# Side-chain substitutions in a minibinder against a Leptospira Lcl C-terminal domain-containing protein

The target was an Lcl C-terminal domain-containing protein from Leptospira, possibly represented here by a single domain.

Target sequence: MKWGRVFLPWFFLGVLSVNAYTGPFTNIGDGTVLDQKSGLVWQRCASGQGSAGDSYTDCSVGAANAVAWTAALAYCNSLNLGGGGWRLPSVKELVSLVDYSKTASPFINQTFFPNAADSYWTSTTHPSGSYKFQAYQVIFTSGTYDTFDKATSAVRVRCVR

Starting minibinder, 63 residues: DEDFHVDRETFERYLREVLARGYAVSYAQAYRVAQHVKLMRGTFSFDEFLADLKERVGLRRAA

This is the structural model for those sequences.
């Protein structure tokens, strides 16, 4: 009986696969994703997307809603998904989901945010008083940001808490 | 407007210096990082750009 002398001569400290580019993320399983670096919790499927049986697995059912900015604010404020407390993210928060290490569109971790192309509203209004009718959007197709007319129903929604 | 996004000429000058130092990065990838720097910091200096390239894309010297 020799169990007192077990050792592993080839083990290293655990494989450190830190996603220094985005995340690391945790799929909670209730339709939410924890960003462990920021402590923010994200909606996994965008507004209008779902998965079979409310599973939130692939966000392939339906299509992401394209809405005006005020409707985006209202949607996130009223969302109940694993609880309340949801809001439209700021531009600085939403760009934290852009994966700058990728070389192919969309520039987001599709394991945690499946089916997540196109543009998404932020709560950040254009900084110039002359352009207050615009808010920032983040464009995962290009991995960039721009502003867009708040009144145009053309941008998707992903809430944060 | 130019204060909103990085100045393209400045970005291209900085990217040429990064490549001249022997780093590997594509134009498009570098441009996305440059825009990130401008957004997050409000300014766009070479040192900020190089630091964020190293952090966000795992910038390595070319083989």

The target site comprised a strand surface bearing Y136, G143 and Y145, a helical patch of V91, K92 and V95, and the loop residues Y100 and F107. The binder's N-terminal loop lay against the strands, its second helix spanned Y100 and Y145, and its third helix also reached Y100.

All structures were computed models, and the binding outcomes drawn from them were predictions rather than measurements. Each step modified the best design so far, termed the parent sequence.

## 1. E2D and Y14H

Taken together, E2D and Y14H were predicted to favor binding, and both entered the parent sequence. Neither loop position 2 nor position 14 in helix 1 held a steady target contact before or after. Binder F4 gained packing against target H126, which suggested an indirect effect on the loop, although neither substitution could be credited alone.

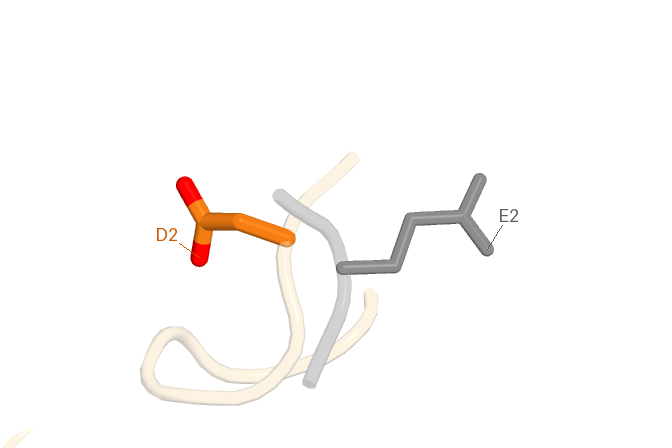
E2D, with the old side chain in gray and the new in orange; target residues, blue in the close-ups, were too distant to draw here. Throughout, dashed lines are the polar contacts of just the one model drawn; the text counts only contacts that most of the models share.

## 2. H5F and R32F

Once H5F and R32F were introduced, predicted binding became far weaker, and the pair was discarded. In the parent sequence, loop residue H5 hydrogen-bonded to the backbone of target Y145, while R32 in helix 2 lay against target Y100, F107 and G143. The variant could not be placed reliably, perhaps because phenylalanine lacks the polar groups of either original residue.

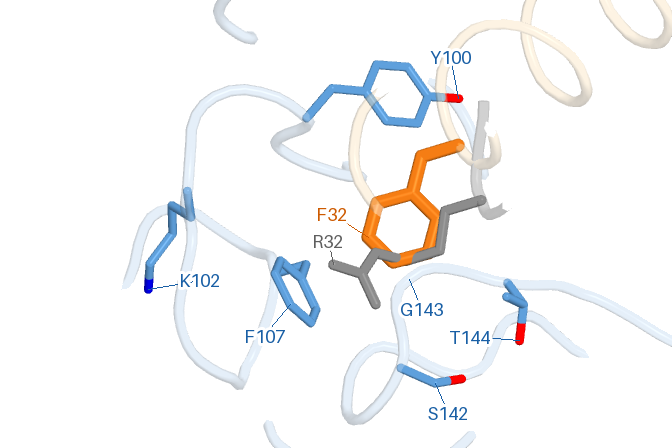
R32F near target Y100, F107 and G143.

## 3. D3S

For D3S, the predicted outcome was a gain of affinity, and the substitution was carried forward. Neither side chain at this loop position engaged the target steadily, but binder D1 now rested against target Y131. Removing one of three consecutive negative charges may have helped the N-terminus settle there.

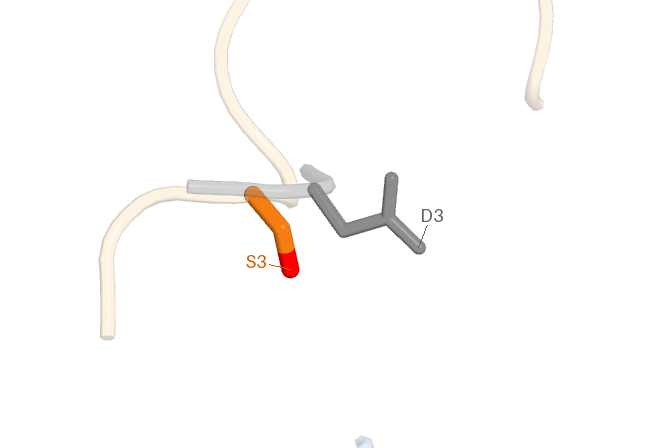
D3S, with no target residue near enough to draw.

## 4. K38D and L39F

Were the binder to take on K38D and L39F, the expected result would be a large loss of binding, so neither was kept. In helix 2, K38 had only grazed target Y145, whereas L39 had nestled among target V91, V95 and Y145. No dependable pose emerged. A rigid ring may have crowded this hydrophobic patch, though aspartate also reversed a charge and is a poor helix former.

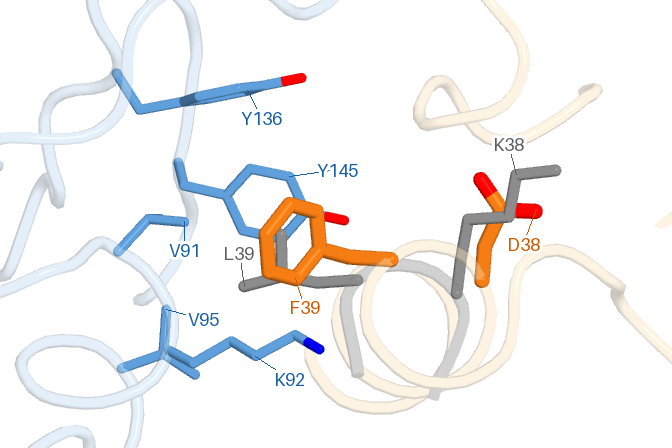
L39F and K38D with target V91, V95 and Y145.

## 5. F4Y and L39S

As a pair, F4Y and L39S were predicted to disfavor binding strongly and were rejected. Loop residue F4 had contacted target H126, P127, Y136, Y145 and T147, with a backbone hydrogen bond to Y145. The variant's placement was uncertain. Both substitutions put hydroxyl groups at packing positions, and serine was probably too small and polar to replace leucine against target V91 and V95.

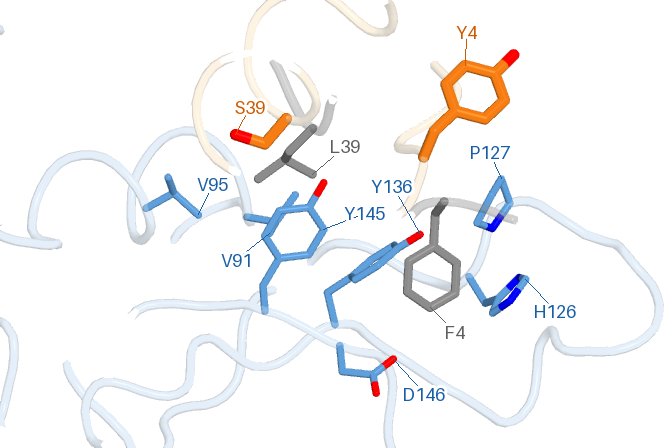
F4Y and L39S with target V91, V95, H126, Y136 and Y145.

## 6. V33I and K38L

With V33I and K38L in helix 2, modeled binding became weaker, and the parent sequence stood. Position 33 still met target Y100, and position 38 still only brushed target Y145. Farther away, binder D1 lost target Y131, and binder F4 lost target P127 and Y136. The added hydrophobicity brought no new partners and may have shifted the binder's seating.

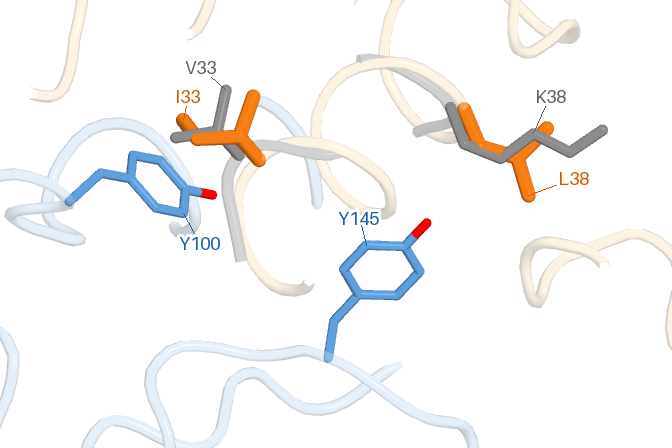
V33I and K38L with target Y100 and Y145.

## 7. Q29W and H36M

The predicted outcome of Q29W with H36M was a large loss of affinity, and both were dropped. From helix 2, Q29 had hydrogen-bonded to the backbone of target Y100 and S101, while H36 both bonded to and packed against Y100. The variant found no convincing pose, plausibly because its largely nonpolar replacements could not reproduce those hydrogen bonds.

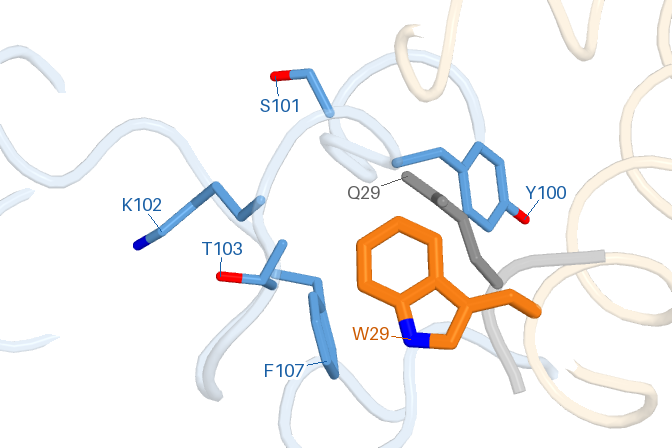
Q29W beside target Y100, S101 and F107.

## 8. V33P and E55D

Adopting V33P and E55D would be expected to weaken binding greatly, and neither was retained. V33 had touched target Y100, and E55 in helix 3 had formed a salt bridge with target K37. The new contacts could not be established. Proline, lacking an amide hydrogen, may have disrupted helix 2, while aspartate may have been too short for the bridge.

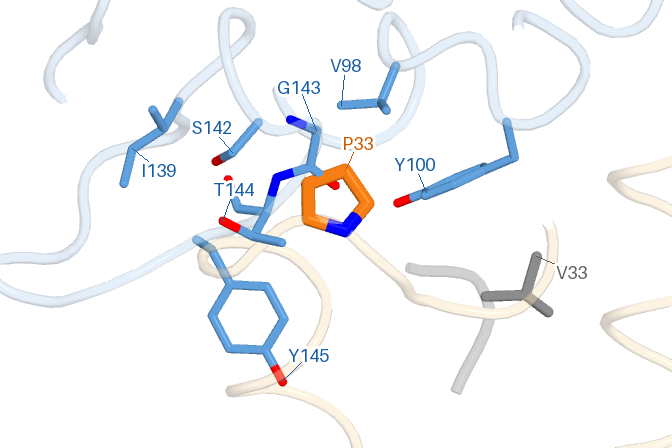
V33P laid onto the earlier design's pose, with target Y100, G143 and Y145.

## 9. Q35H

Taken on its own, Q35H appeared to disfavor binding in the model and was set aside. Histidine at this helix 2 position preserved the packing and backbone hydrogen bond with target Y145, but not glutamine's side-chain bond. Binder H5 also lost its bond to Y145, and binder D1 and F4 lost target Y131 and T147, respectively. The flexible amide probably suited this arrangement better than a ring.

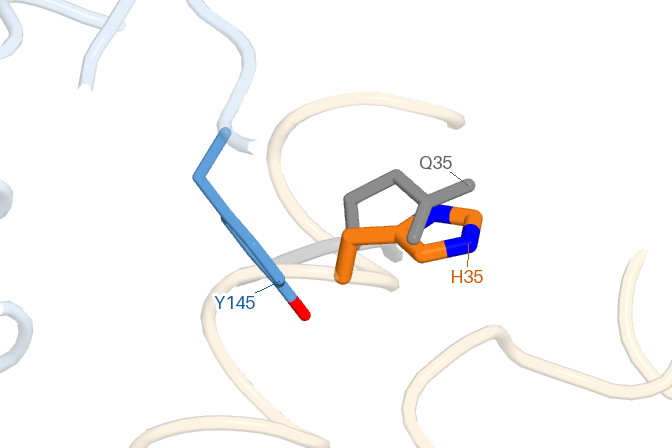
Q35H beside target Y145.

## 10. R32Y and H36Q

Once R32Y and H36Q were introduced, the design became a far weaker binder by prediction and was abandoned. Both original helix 2 residues had lain against target Y100, with H36 also hydrogen-bonding to it. No reliable complex was obtained. Since both replacements can form hydrogen bonds, side-chain shape or arginine's charge may have mattered beyond polarity alone.

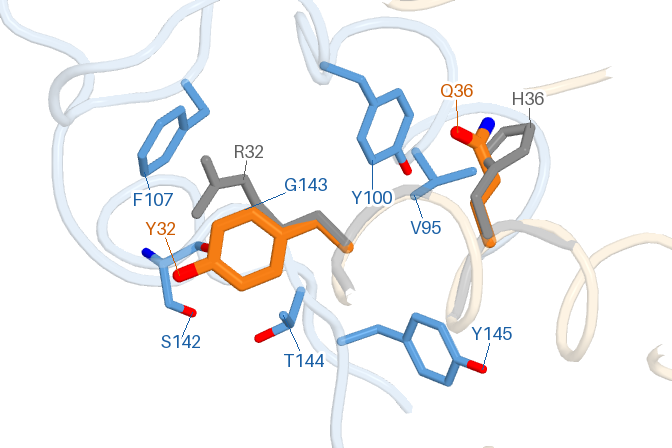
R32Y and H36Q laid onto the earlier design's pose, with target Y100, F107 and Y145.

## 11. F4T

For F4T, the computed outcome was a loss of affinity, so phenylalanine stayed. Threonine kept the backbone bond to target Y145 and the packing against target Y136, even adding a hydrogen bond to the latter. However, it no longer packed against target H126, P127, Y145 or T147. The new bond apparently could not compensate for the ring's broad coverage.

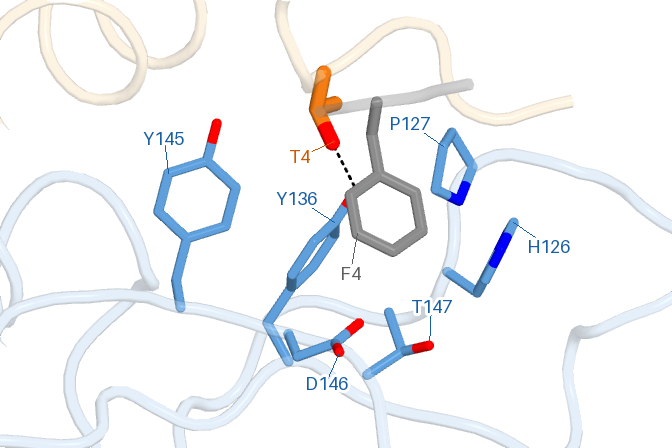
F4T among target H126, P127, Y136, Y145 and T147.

## 12. Q29Y and R32A

Were the binder to acquire Q29Y and R32A, predicted binding would fall sharply, and the pair was not adopted. The variant had no trustworthy pose. Alanine removed the long side chain that had met target Y100, F107 and G143, while tyrosine may have fitted poorly where glutamine had bonded to the target's loop backbone.

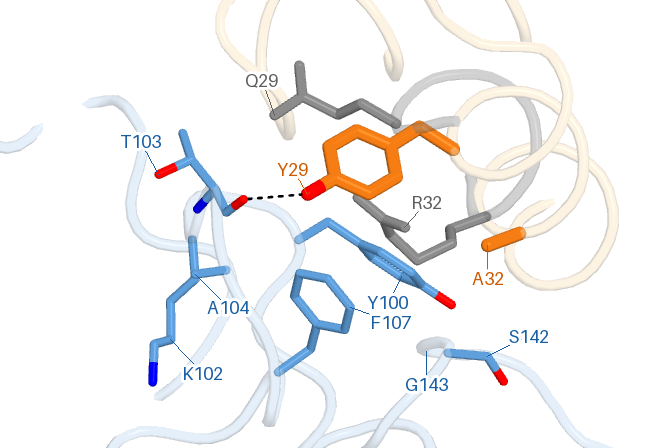
R32A and Q29Y with target Y100, F107 and G143.

## 13. Q35H and L39A

In combination, Q35H and L39A were predicted to disfavor binding strongly and were discarded. H35 packed against target T144 and Y145. A39 retained target V95 and Y145, gaining a backbone bond to the latter, but lost target V91. Binder F4 left target H126 and P127 and met V91 and T124. Because Q35H alone had been less damaging, shortening L39 probably added to the loss by underfilling the hydrophobic patch.

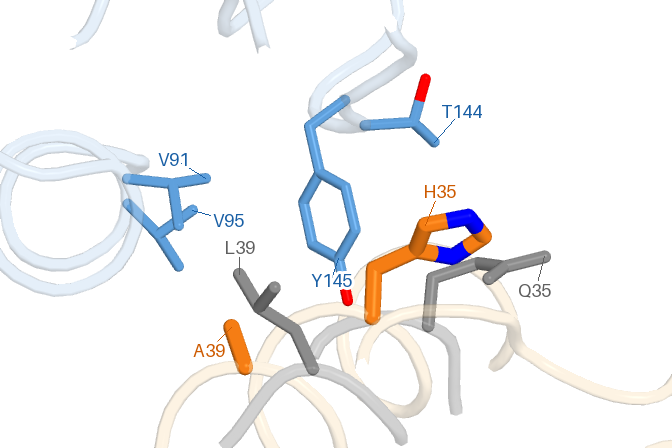
L39A and Q35H with target V91, V95, T144 and Y145.

## 14. E55P and R56F

After E55P and R56F entered helix 3, modeled binding became far weaker, and neither was kept. P55 lost the salt bridge to target K37, while F56 reached target Y21 and S101 in addition to Y100. Elsewhere, binder F4, Q29 and V57 lost contacts with target H126, S101 and Y100, respectively. Helix distortion by proline or the loss of charged groups may have outweighed the added packing.

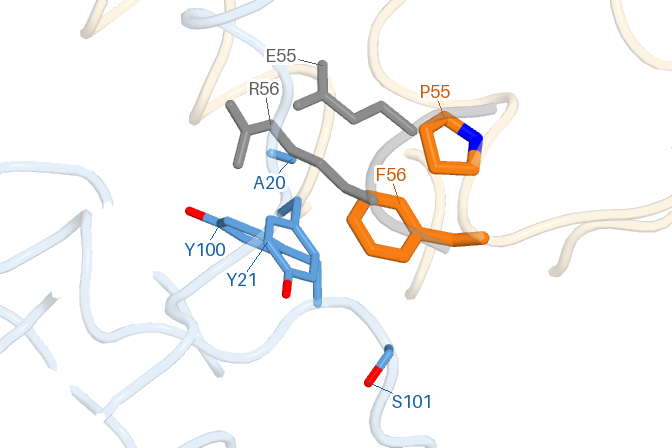
R56F and E55P, with the old binder laid onto the new pose, near target Y21, Y100 and S101.

## 15. K38Q and R56K

The prediction for K38Q with R56K was a large loss of affinity, leaving the parent sequence unchanged. Q38 still grazed target Y145, and K56 still lay against target Y100. The contacts did not explain the result.

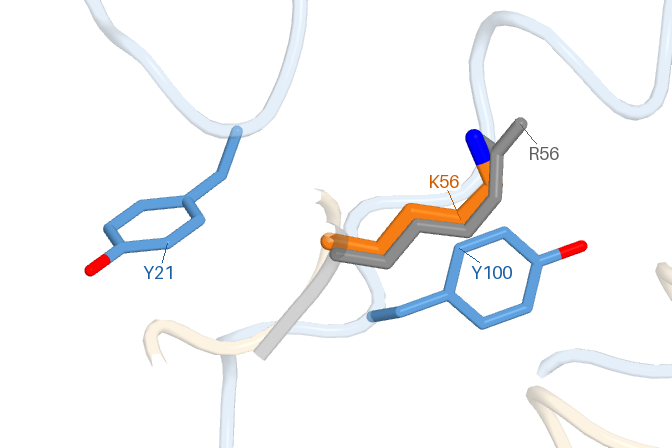
R56K beside target Y21 and Y100.

## 16. R56W and G58K

Taking on R56W and G58K would be expected to impair binding severely, so both were rejected. R56 had rested against target Y100, and G58 in the following loop had lightly touched target Y21. The variant could not be positioned with confidence. Added bulk, or the loss of glycine's backbone freedom at the helix end, could have been responsible.

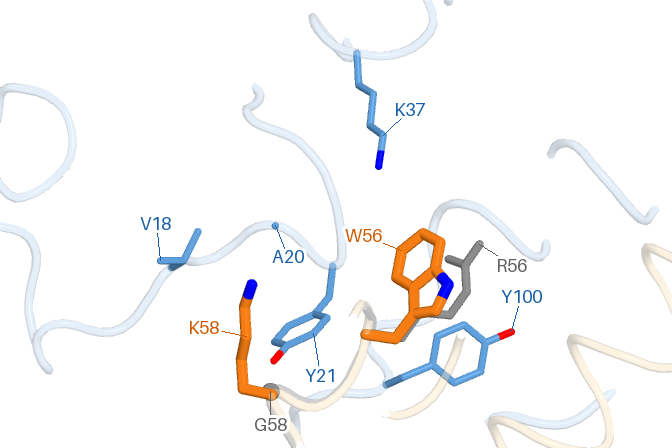
R56W and G58K with target Y21, K37 and Y100.

## 17. D1N and V33I

Together, D1N and V33I were computed to disfavor binding and were not carried forward. N1 lost the terminal contacts with target H126 and Y131, while I33 kept target Y100. Binder F4, Q29 and E55 also lost their links to target P127, S101 and K37, respectively. F4 had likewise lost P127 in step 6, which suggested a role for V33I without isolating it.

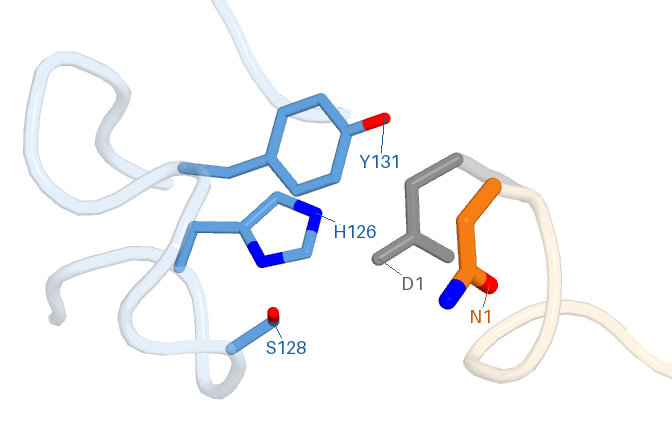
D1N near target H126, S128 and Y131.

## 18. D1K and G58I

Once D1K and G58I were introduced into the terminal loops, predicted binding became far weaker, and the pair was dropped. K1 no longer engaged target H126 or Y131, I58 lost the faint contact with target Y21, and binder F4 ceased packing against target Y145. Charge reversal may have unsettled the N-terminal loop, though replacing glycine could also have contributed.

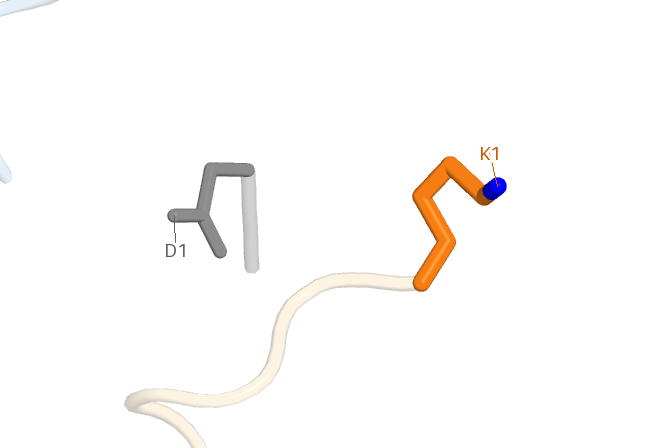
D1K, with the old binder laid onto the new pose and no target residue close enough to draw.

## 19. V57A and L59I

For V57A with L59I, the predicted outcome was a gain of affinity, and both were retained. A57 in helix 3 kept target Y100 but lost S101, while loop position 59 had no steady target contact in either form. Binder Q29 lost its bond to target S101, and binder E55 its salt bridge. These losses did not explain the gain, although a smaller residue 57 may have eased the helix's fit.

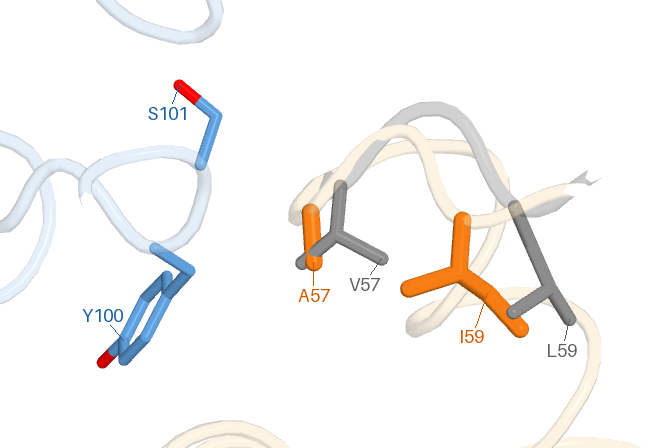
V57A and L59I with target Y100 and S101.

## The final design and the target's preferences

The best design came from step 19 and carried E2D, D3S, Y14H, V57A and L59I. Its interface was modeled with confidence, and it was predicted to bind far better than the starting design.

Final sequence: DDSFHVDRETFERHLREVLARGYAVSYAQAYRVAQHVKLMRGTFSFDEFLADLKERAGIRRAA

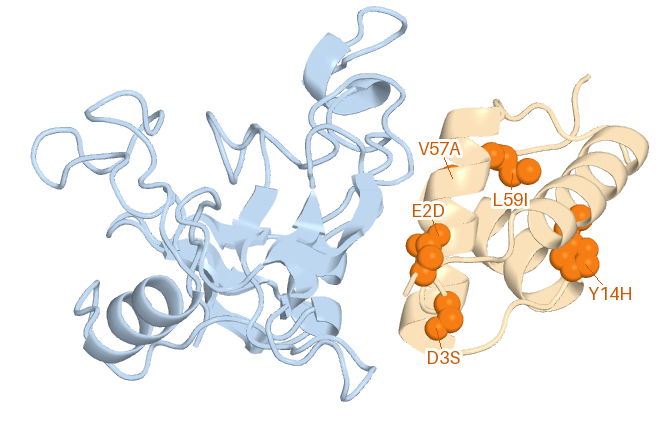
The final complex, with the target pale blue, the binder pale orange and side chains differing from the start as orange spheres.

The predictions favored an interface organized around target Y145 and Y100. Around Y145, they favored the binder's broad aromatic F4, hydrogen-bonding H5 and Q35, and a medium-sized aliphatic L39 reaching target V91 and V95, with binder M40 against target K92. Around Y100, they favored the binder's polar Q29 and H36, compact V33, and long arginines at 32 and 56, the latter making a backbone-to-backbone hydrogen bond with target S101 in the final model. Binder D1 extended the interface to target H126 and Y131. Of these positions, only 4 and 35 were tested singly, and 40 was never varied.

The predictions argued against shrinking F4, replacing Q35 with histidine and, on the evidence of paired substitutions, resizing L39, replacing D1 or G58, adding aromatic rings at 29, 32 or 56, or placing proline in the helices. They favored preserving the central contacts while making modest changes at the periphery.